# A nanobody against a haloacid dehalogenase

An arginine, one helical turn from a glutamate, marks this site on the haloacid dehalogenase of Tessaracoccus aquimaris. Nearby lie exposed strands and an acidic helix. Every structure here, and every verdict on whether a swap helps, hurts or leaves binding alone, is computed rather than measured.

The target sequence: MFVYDLDGVITTRDTLTALIVERLRSRPGRALRAIPHAATRLFCRGAARHDRARAVVGHALAGLGLDEYERLAATVGARLGSDSRWIRRAVCERLRSRHAAGARIVIATASEELLVRALLEGAGVPFDLLSATTLGTGRSGLRVDDYRIGPRKATALLQAGVRIDEATFVTDSTTDLPTARLAASVELVGASRRTSAAFRRAGVAADEGQGTSRR

The starting nanobody: EVQLVESGGGLVQPGGSLRLSCAASGFTLSLYLMAWFRQAPGKEREGVSGIYSRSGTTYYADSVKGRFTISSDNAKNTVYLQMNSLRPEDTAVYYCARLDYYIRDLAYLNNAAYWGKGTLVTVSS

Predicted complex (target, then binder):
Amino acid sequence: MFVYDLDGVITTRDTLTALIVERLRSRPGRALRAIPHAATRLFCRGAARHDRARAVVGHALAGLGLDEYERLAATVGARLGSDSRWIRRAVCERLRSRHAAGARIVIATASEELLVRALLEGAGVPFDLLSATTLGTGRSGLRVDDYRIGPRKATALLQAGVRIDEATFVTDSTTDLPTARLAASVELVGASRRTSAAFRRAGVAADEGQGTSRR
Amino acid sequence: EVQLVESGGGLVQPGGSLRLSCAASGFTLSLYLMAWFRQAPGKEREGVSGIYSRSGTTYYADSVKGRFTISSDNAKNTVYLQMNSLRPEDTAVYYCARLDYYIRDLAYLNNAAYWGKGTLVTVSS
């Protein structure tokens, strides 16, 4: 079994950020109100940084109905999924080869489920289970229900019955150390020397995957 | 608070029919995979059927395919399981569940974030 992160692994950049930028491009008042939350994230770490990221997402989604969000997510997801600058072709080819050989593919991401489903469809990426950030409804429209980043990514996979201890976890980021610590093995894709060193310092043995090409 | 309340279980003869209902509250049903599970005496709980009500995508275990139909009424925030051509091996406690992840294979219907208390279905002559 293989567990793949999305952003920085299957994609080259943060996909939820791309949706937020698209949402805010037509809403300058909301864009201005999001700046303090985005800026304060730079001075935070750990749980506080994740709380600030959640606040930026929540602010961007405020006032948005589900039908409207679904159209936005489908549009952005399809665009990114078909864009060769956004999709790591070598990673996707290796993922497809693994799935064709009978391996189960789980995708675990802090990006939002509807957005990611549209992206994966557009990129032709097979999977058996997707664990992604979930939305709920509130008085002001959509809100973030379960932001699956860092430790919460790991616990959400365990709650879904995913046998992480029997899996290879494919990642690029120290944000995923909580999941990586639970995995049978870790594969780093496109990781900087600093990220690789941080995994070693945390006692997580990691291998460079065949798809380490950034193309 | 998320709540799931099943109803419609009972005793039925082989070949009979039952309709189970799951009334959901505290969340928007169309944002999640909703599923039915069952647990027969001395057996592990197993996935029976699932629905993404917004897309209309449905899932069935091979043992119930063609006999059971999952449906939803989003206005009532309710999921249904129509069970036809019932067999003695369908005897189980049936649970409504909400899954907080997306699947393409029913084999991943082995755990859920939220469970109802269950409703007993007995198929016996």
């Amino acid at each position: 079994m293989f567990v793949y992160d999305l952003d920085g692994v299957i994609t080259t950049r943060d996909t939820l950020t791309a949706l937020i930028v698209e949402r805010l491009r037509s809403r300058p008042g909301r864009a201005l109100r999001a700046i303090p939350h985005a800026a304060t994230r730079l001075f935070c770490r750990g749980a506080a940084r994740h709380d600030r990221a959640r606040a930026v997402v929540g602010h961007a989604l405020a006032g948005l109905g589900l039908d409207e969000y679904e159209r936005l997510a489908a549009t952005v997801g399809a665009r990114l999924g078909s864009d060769s600058r956004w999709i790591r072709r070598a990673v996707c080819e290796r993922l497809r080869s693994r799935h064709a050989a009978g391996a189960r593919i789980v995708i675990a991401t802090a990006s939002e489920e509807l957005l990611v489903r549209a992206l994966l469809e557009g990129a032709g990426v097979p999977f058996d289970l997707l664990s992604a950030t979930t939305l709920g409804t509130g008085r002001s429209g959509l809100r973030v229900d379960d932001y699956r980043i860092g430790p919460r990514k790991a616990t959400a996979l365990l709650q879904a019955g995913v046998r992480i201890d029997e899996a290879t976890f494919v990642t690029d980021s120290t944000t995923d150390l909580p999941t990586a610590r639970l995995a049978a093995s870790v594969e780093l894709v496109g990781a900087s020397r600093r990220t690789s060193a941080a995994f070693r310092r945390a006692g997580v043995a990691a291998d460079e995957g065949q798809g380490t090409s950034r193309r | 608070e998320v709540q799931l309340v099943e109803s419609g279980g009972g005793l039925v003869q082989p070949g009979g029919s039952l309709r189970l209902s799951c009334a959901a509250s505290g969340f928007t049903l169309s944002l999640y995979l909703m599923a039915w599970f069952r647990q027969a005496p001395g057996k592990e709980r197993e996935g029976v059927s699932g629905i993404y009500s917004r897309s209309g995508t449905t899932y069935y275990a091979d043992s119930v395919k063609g006999r059971f139909t999952i449906s939803s009424d989003n206005a009532k925030n309710t999921v249904y399981l129509q069970m036809n051509s019932l067999r003695p091996e369908d005897t189980a406690v049936y649970y409504c569940a909400r899954l907080d992840y997306y699947i393409r294979d029913l084999a991943y219907l082995n755990n859920a974030a939220y469970w109802g208390k269950g409703t007993l279905v007995t198929v016996s002559s």

Numbering is sequential along each chain and follows no antibody scheme. Of the binder's three binding loops, CDR1 lies near the target's Leu66 and Asp145, CDR2 reaches its Asp67 and Glu70, and CDR3 runs along its residues 127 to 130. Each round alters the parent, meaning the best design so far.

## The acidic helix and Phe127

Would S30H in CDR1, together with R104M in CDR3, disrupt predicted binding? No, modelled binding looks undisturbed, and the parent stays. Ser30 only grazes the target's Leu66, whereas His30 rests against it and hydrogen-bonds to Glu70. Met104, like the arginine, leans on the target's Phe127 and pairs backbones with Asp128. The binder's Tyr52 also gains a hydrogen bond to Glu113, yet the added contacts bring no net benefit.

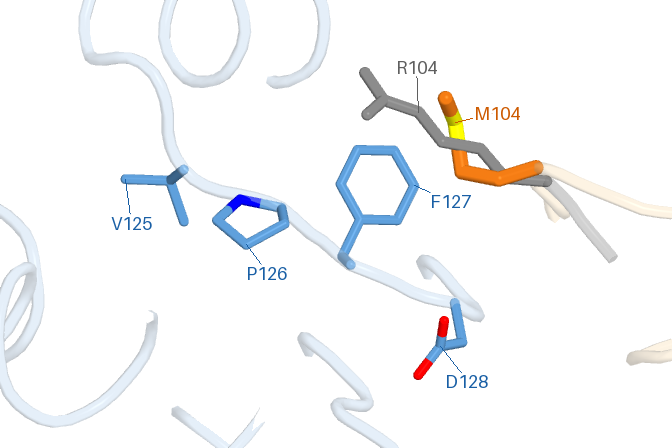
R104M beside the target's Phe127 and Asp128, with the old side chain gray, the new one orange and target residues blue. In every panel, a dashed line is a polar contact in that particular model; the text goes by what most predictions agree on, which may be fewer bonds.

If you tried R54K in CDR2, what would you anticipate? A steep decline in predicted binding, so the swap is dropped. Arg54 lies against the target's Leu66 and Glu70 and forms salt bridges with both Asp67 and Glu70. With lysine, the model cannot place the binder reliably. Charge alone seems insufficient: arginine's broad, forked tip probably spans the two acids better.

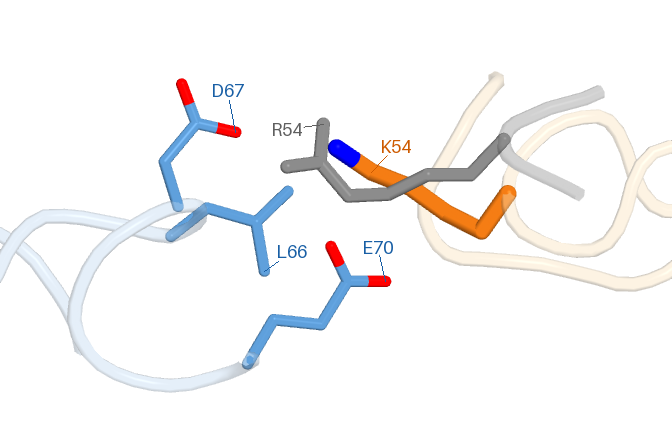
R54K laid onto the parent's pose, near the target's Leu66, Asp67 and Glu70.

## Arg117 and Asp145

Is S55D in CDR2 tolerated without loss of predicted affinity? Yes, computed affinity even improves, and this becomes the parent. Ser55 has no consistent partner, while Asp55 forms a salt bridge with the target's Arg117, the likely source of the gain. Elsewhere, the binder's Tyr52 picks up a hydrogen bond to Glu113, and its Tyr32 stops resting on Thr134.

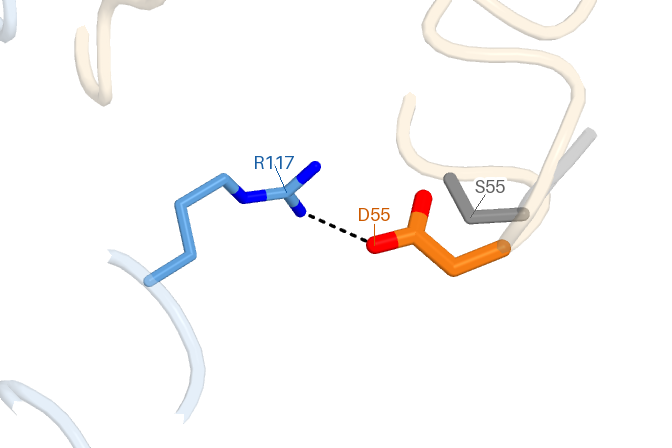
S55D beside the target's Arg117.

Do L29F and Y32K, both in CDR1, bring about stronger predicted binding than the parent's? Yes, stronger binding is predicted, and both carry forward. Tyr32 hydrogen-bonds to the backbone of the target's Leu135; Lys32 instead forms a salt bridge with Asp145. The binder's Thr28 adds a bond to the backbone of Thr137. Neither residue at 29 holds a target contact, but phenylalanine could shape the loop, so credit belongs to the pair.

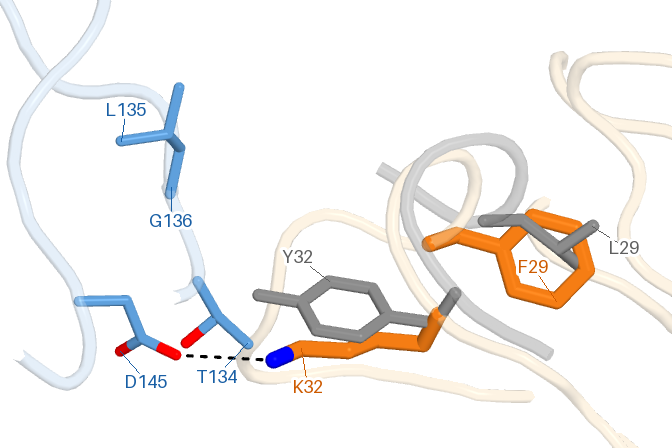
Y32K and L29F, with the target's Thr134, Leu135, Gly136 and Asp145.

## The CDR3 strand and its neighbours

Is this binder improved by L33I in CDR1 plus R104T in CDR3? It appears so: modelled binding strengthens, and the parent takes both. Thr104 keeps arginine's contact with the target's Phe127 and its backbone pairing with Asp128, and adds a hydrogen bond to the Phe127 backbone, which suits a short hydroxyl side chain. Position 33 has no lasting target contact either way, and the binder's Tyr52 loses its bond to Glu113. The two swaps' contributions cannot be separated.

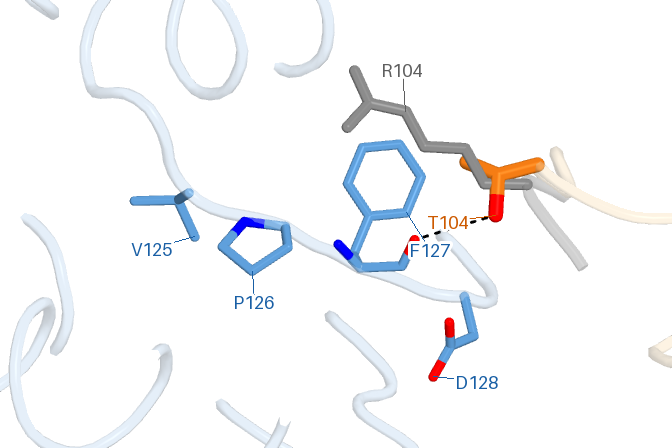
R104T beside the target's Phe127 and Asp128.

Would Y102N in CDR3 disrupt predicted binding? Yes, severely, and the parent keeps its tyrosine. Tyr102 nestles against the target's Glu113, Arg117 and Phe127, hydrogen-bonds to Arg117 and pairs backbones with Leu130. Asn102 retains that pairing, touches Arg117 and Leu130 and bonds to Glu113, but loses Phe127 and the Arg117 hydrogen bond. The binder shifts, and its Ile103 leaves Leu129. A small amide probably cannot fill the ring's space.

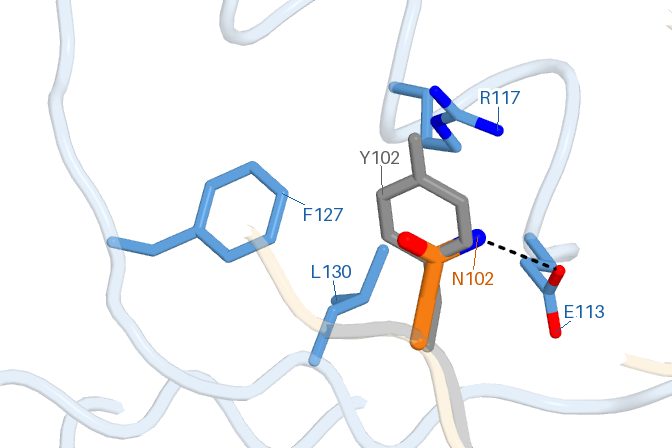
Y102N among the target's Glu113, Arg117, Phe127 and Leu130.

If you tried Y52D in CDR2, what outcome would you expect? A decline in computed binding, leaving the parent as it is. Tyr52 lies against the target's Arg117; Asp52 forms a salt bridge with it instead, and the binder's Tyr102 gains contact with Leu130. Since Asp55 already pairs with that arginine, a second acid may be worth less than the ring it replaces.

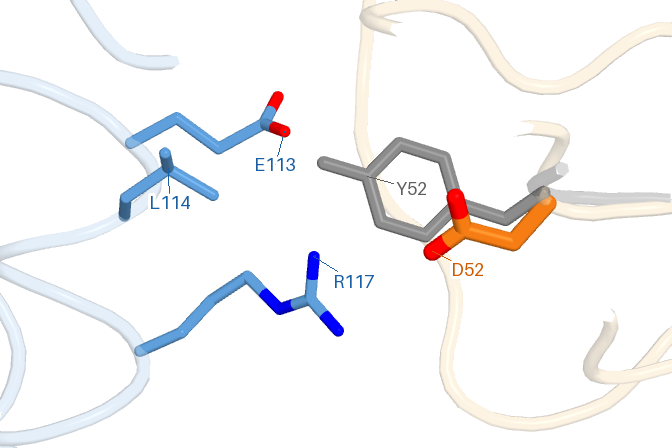
Y52D near the target's Glu113, Leu114 and Arg117.

Is T104E in CDR3 tolerated without loss of predicted affinity? No, modelled affinity falls, and Thr104 stays. Glu104 still touches the target's Phe127 but loses both of threonine's hydrogen bonds, to the backbones of Phe127 and Asp128. Its charge may be unwelcome beside Asp128. Farther off, the binder's Lys32 ends up near the like-charged Arg148.

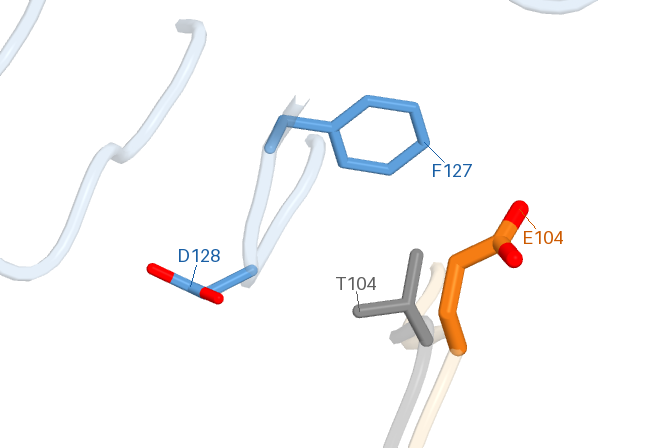
T104E beside the target's Phe127 and Asp128.

## Charged residues across the site

Do K32Y in CDR1 and D55S in CDR2 bring about stronger predicted binding? No, it is predicted to weaken sharply, and both are discarded. They remove the salt bridges to the target's Asp145 and Arg117, and no dependable binding position emerges. The starting design docks with these very residues, so their effect seems to depend on the other swaps made since.

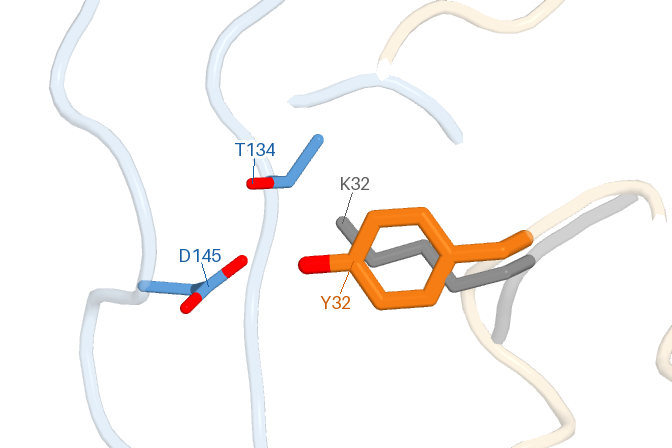
K32Y laid onto the parent's pose, near the target's Thr134 and Asp145.

Is this binder improved by D100W in CDR3? It appears not; computed binding is far worse, and Asp100 remains. The aspartate hydrogen-bonds through its backbone to the target's Arg148. Tryptophan could in principle do the same, yet the model finds no convincing fit. Its bulk, or the loss of an acid near that arginine, may be responsible.

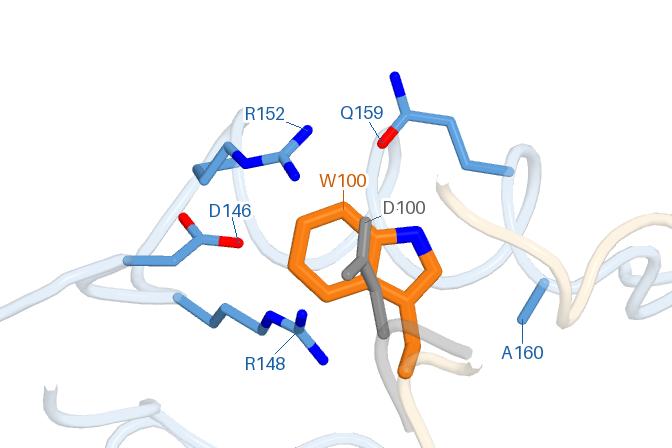
D100W laid onto the parent's pose, near the target's Asp146, Arg148, Arg152, Gln159 and Ala160.

Would L31R in CDR1 disrupt predicted binding? Yes, modelled binding weakens, so Leu31 is retained. Arg31 preserves leucine's contact with the target's Leu66 and adds a salt bridge to Glu70. However, the binder's Thr28 loses both hydrogen bonds to Thr137, and its Lys32 parts from Asp145. Reaching Glu70 may pull the loop away from those partners.

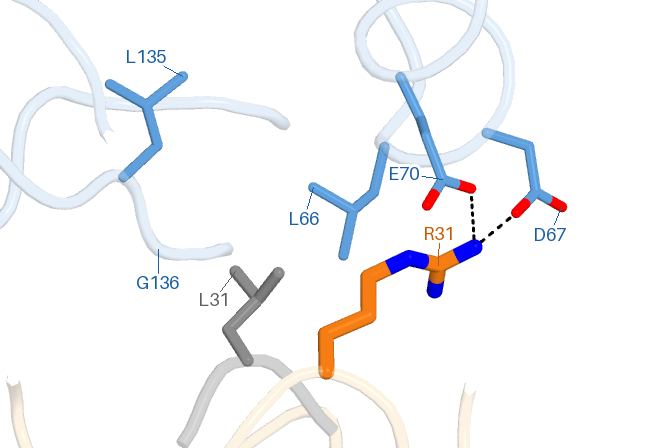
L31R with the target's Leu66, Asp67, Glu70, Leu135 and Gly136.

## Along CDR3 and across to CDR2

If you tried Y102T in CDR3, what would you anticipate? A decline in predicted binding, and the parent stands. Thr102 keeps the backbone pairing with the target's Leu130 and touches Arg117, Phe127 and Leu130, but trades tyrosine's hydrogen bond to Arg117 for one to Glu113. Holding on to Phe127 may be why it costs less than asparagine.

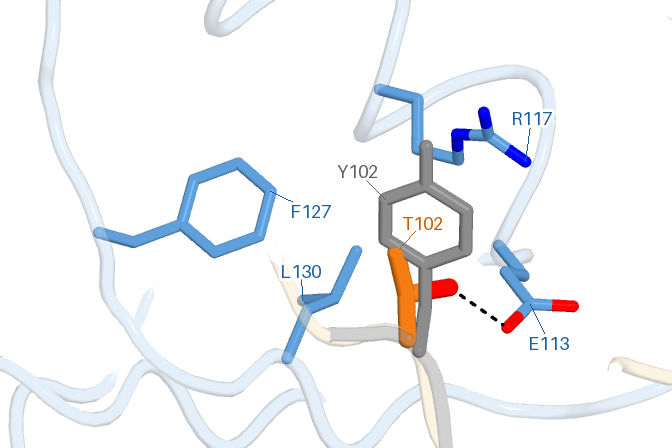
Y102T among the target's Glu113, Arg117, Phe127 and Leu130.

Are Y102R and T104Y, both in CDR3, tolerated without loss of predicted affinity? No, computed affinity drops heavily, and neither is kept. Arg102 forms a salt bridge with the target's Glu113 but sits against the like-charged Arg117. Tyr104 retains only the backbone pairing with Asp128. Both positions lose Phe127, and either swap could account for the damage.

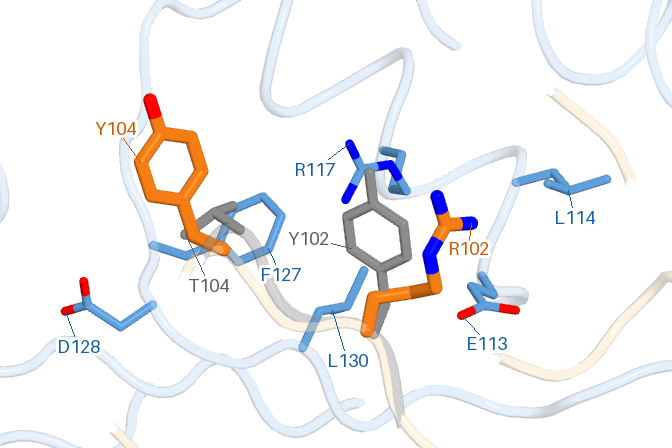
Y102R and T104Y with the target's Glu113, Arg117, Phe127, Asp128 and Leu130.

Does A112G in CDR3 bring about stronger predicted binding? No; modelled binding roughly matches that of the parent, which stays. Ala112 merely brushes the target's Gln159, and glycine has no regular contact. The binder's Asn110 gains a hydrogen bond to the backbone of Ala160. This fringe methyl group seems to matter little.

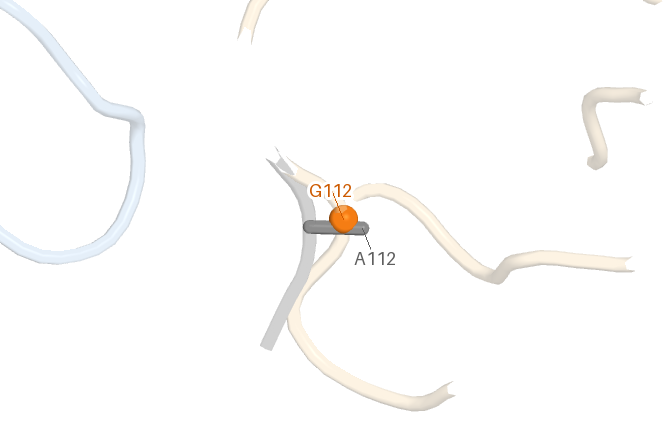
A112G, with no target residue close enough to be drawn.

Is this binder improved by R54S in CDR2 plus T104G in CDR3? It appears not; predicted binding deteriorates greatly, and both are set aside. Ser54 scarcely reaches the target's Glu70, giving up both salt bridges and Leu66. Gly104 keeps the Asp128 backbone pairing but loses Phe127. The binder's Ile103 leaves Leu129, while its Tyr102 gains Leu130. The R54K result makes position 54 a suspect, though both swaps may contribute.

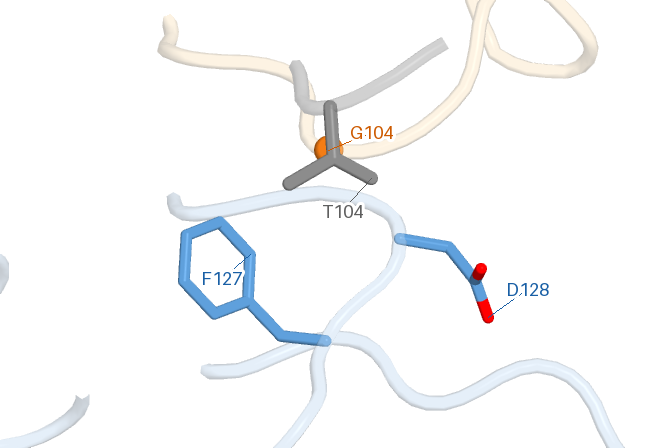
T104G beside the target's Phe127 and Asp128.

## What this target wants

The best design carries L29F, Y32K, L33I, S55D and R104T. It has a confidently modelled interface and is predicted to bind far better than the start.

Its sequence: EVQLVESGGGLVQPGGSLRLSCAASGFTFSLKIMAWFRQAPGKEREGVSGIYSRDGTTYYADSVKGRFTISSDNAKNTVYLQMNSLRPEDTAVYYCARLDYYITDLAYLNNAAYWGKGTLVTVSS

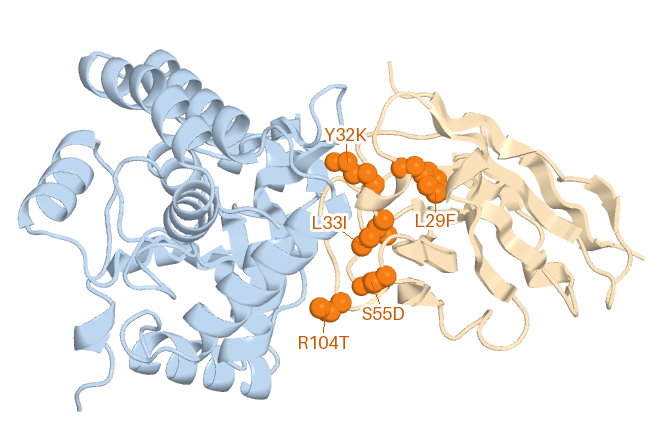
The whole final complex, target pale blue and binder pale orange, with side chains that differ from the start as orange spheres.

The predictions favor complementary charges at separate spots: the binder's Arg54 across the target's Asp67 and Glu70, Asp55 facing Arg117 and, though never tested alone, Lys32 facing Asp145. They also favor tyrosines at binder positions 52 and 102 against Arg117, leucine at 31 against Leu66, and aspartate over tryptophan at 100.

In the favored model, CDR3 pairs backbones with the target's Leu130 and Asp128, while the binder's Tyr101 and Ile103 cover Leu129. Threonine at 104, adopted alongside Ile33, offers Phe127 both contact and a hydrogen bond.

The predictions argue against replacing Arg54, even with lysine, shrinking Tyr102, or putting glutamate at 104. They also warn against salt bridges that cost existing contacts, as Asp52 and Arg31 do.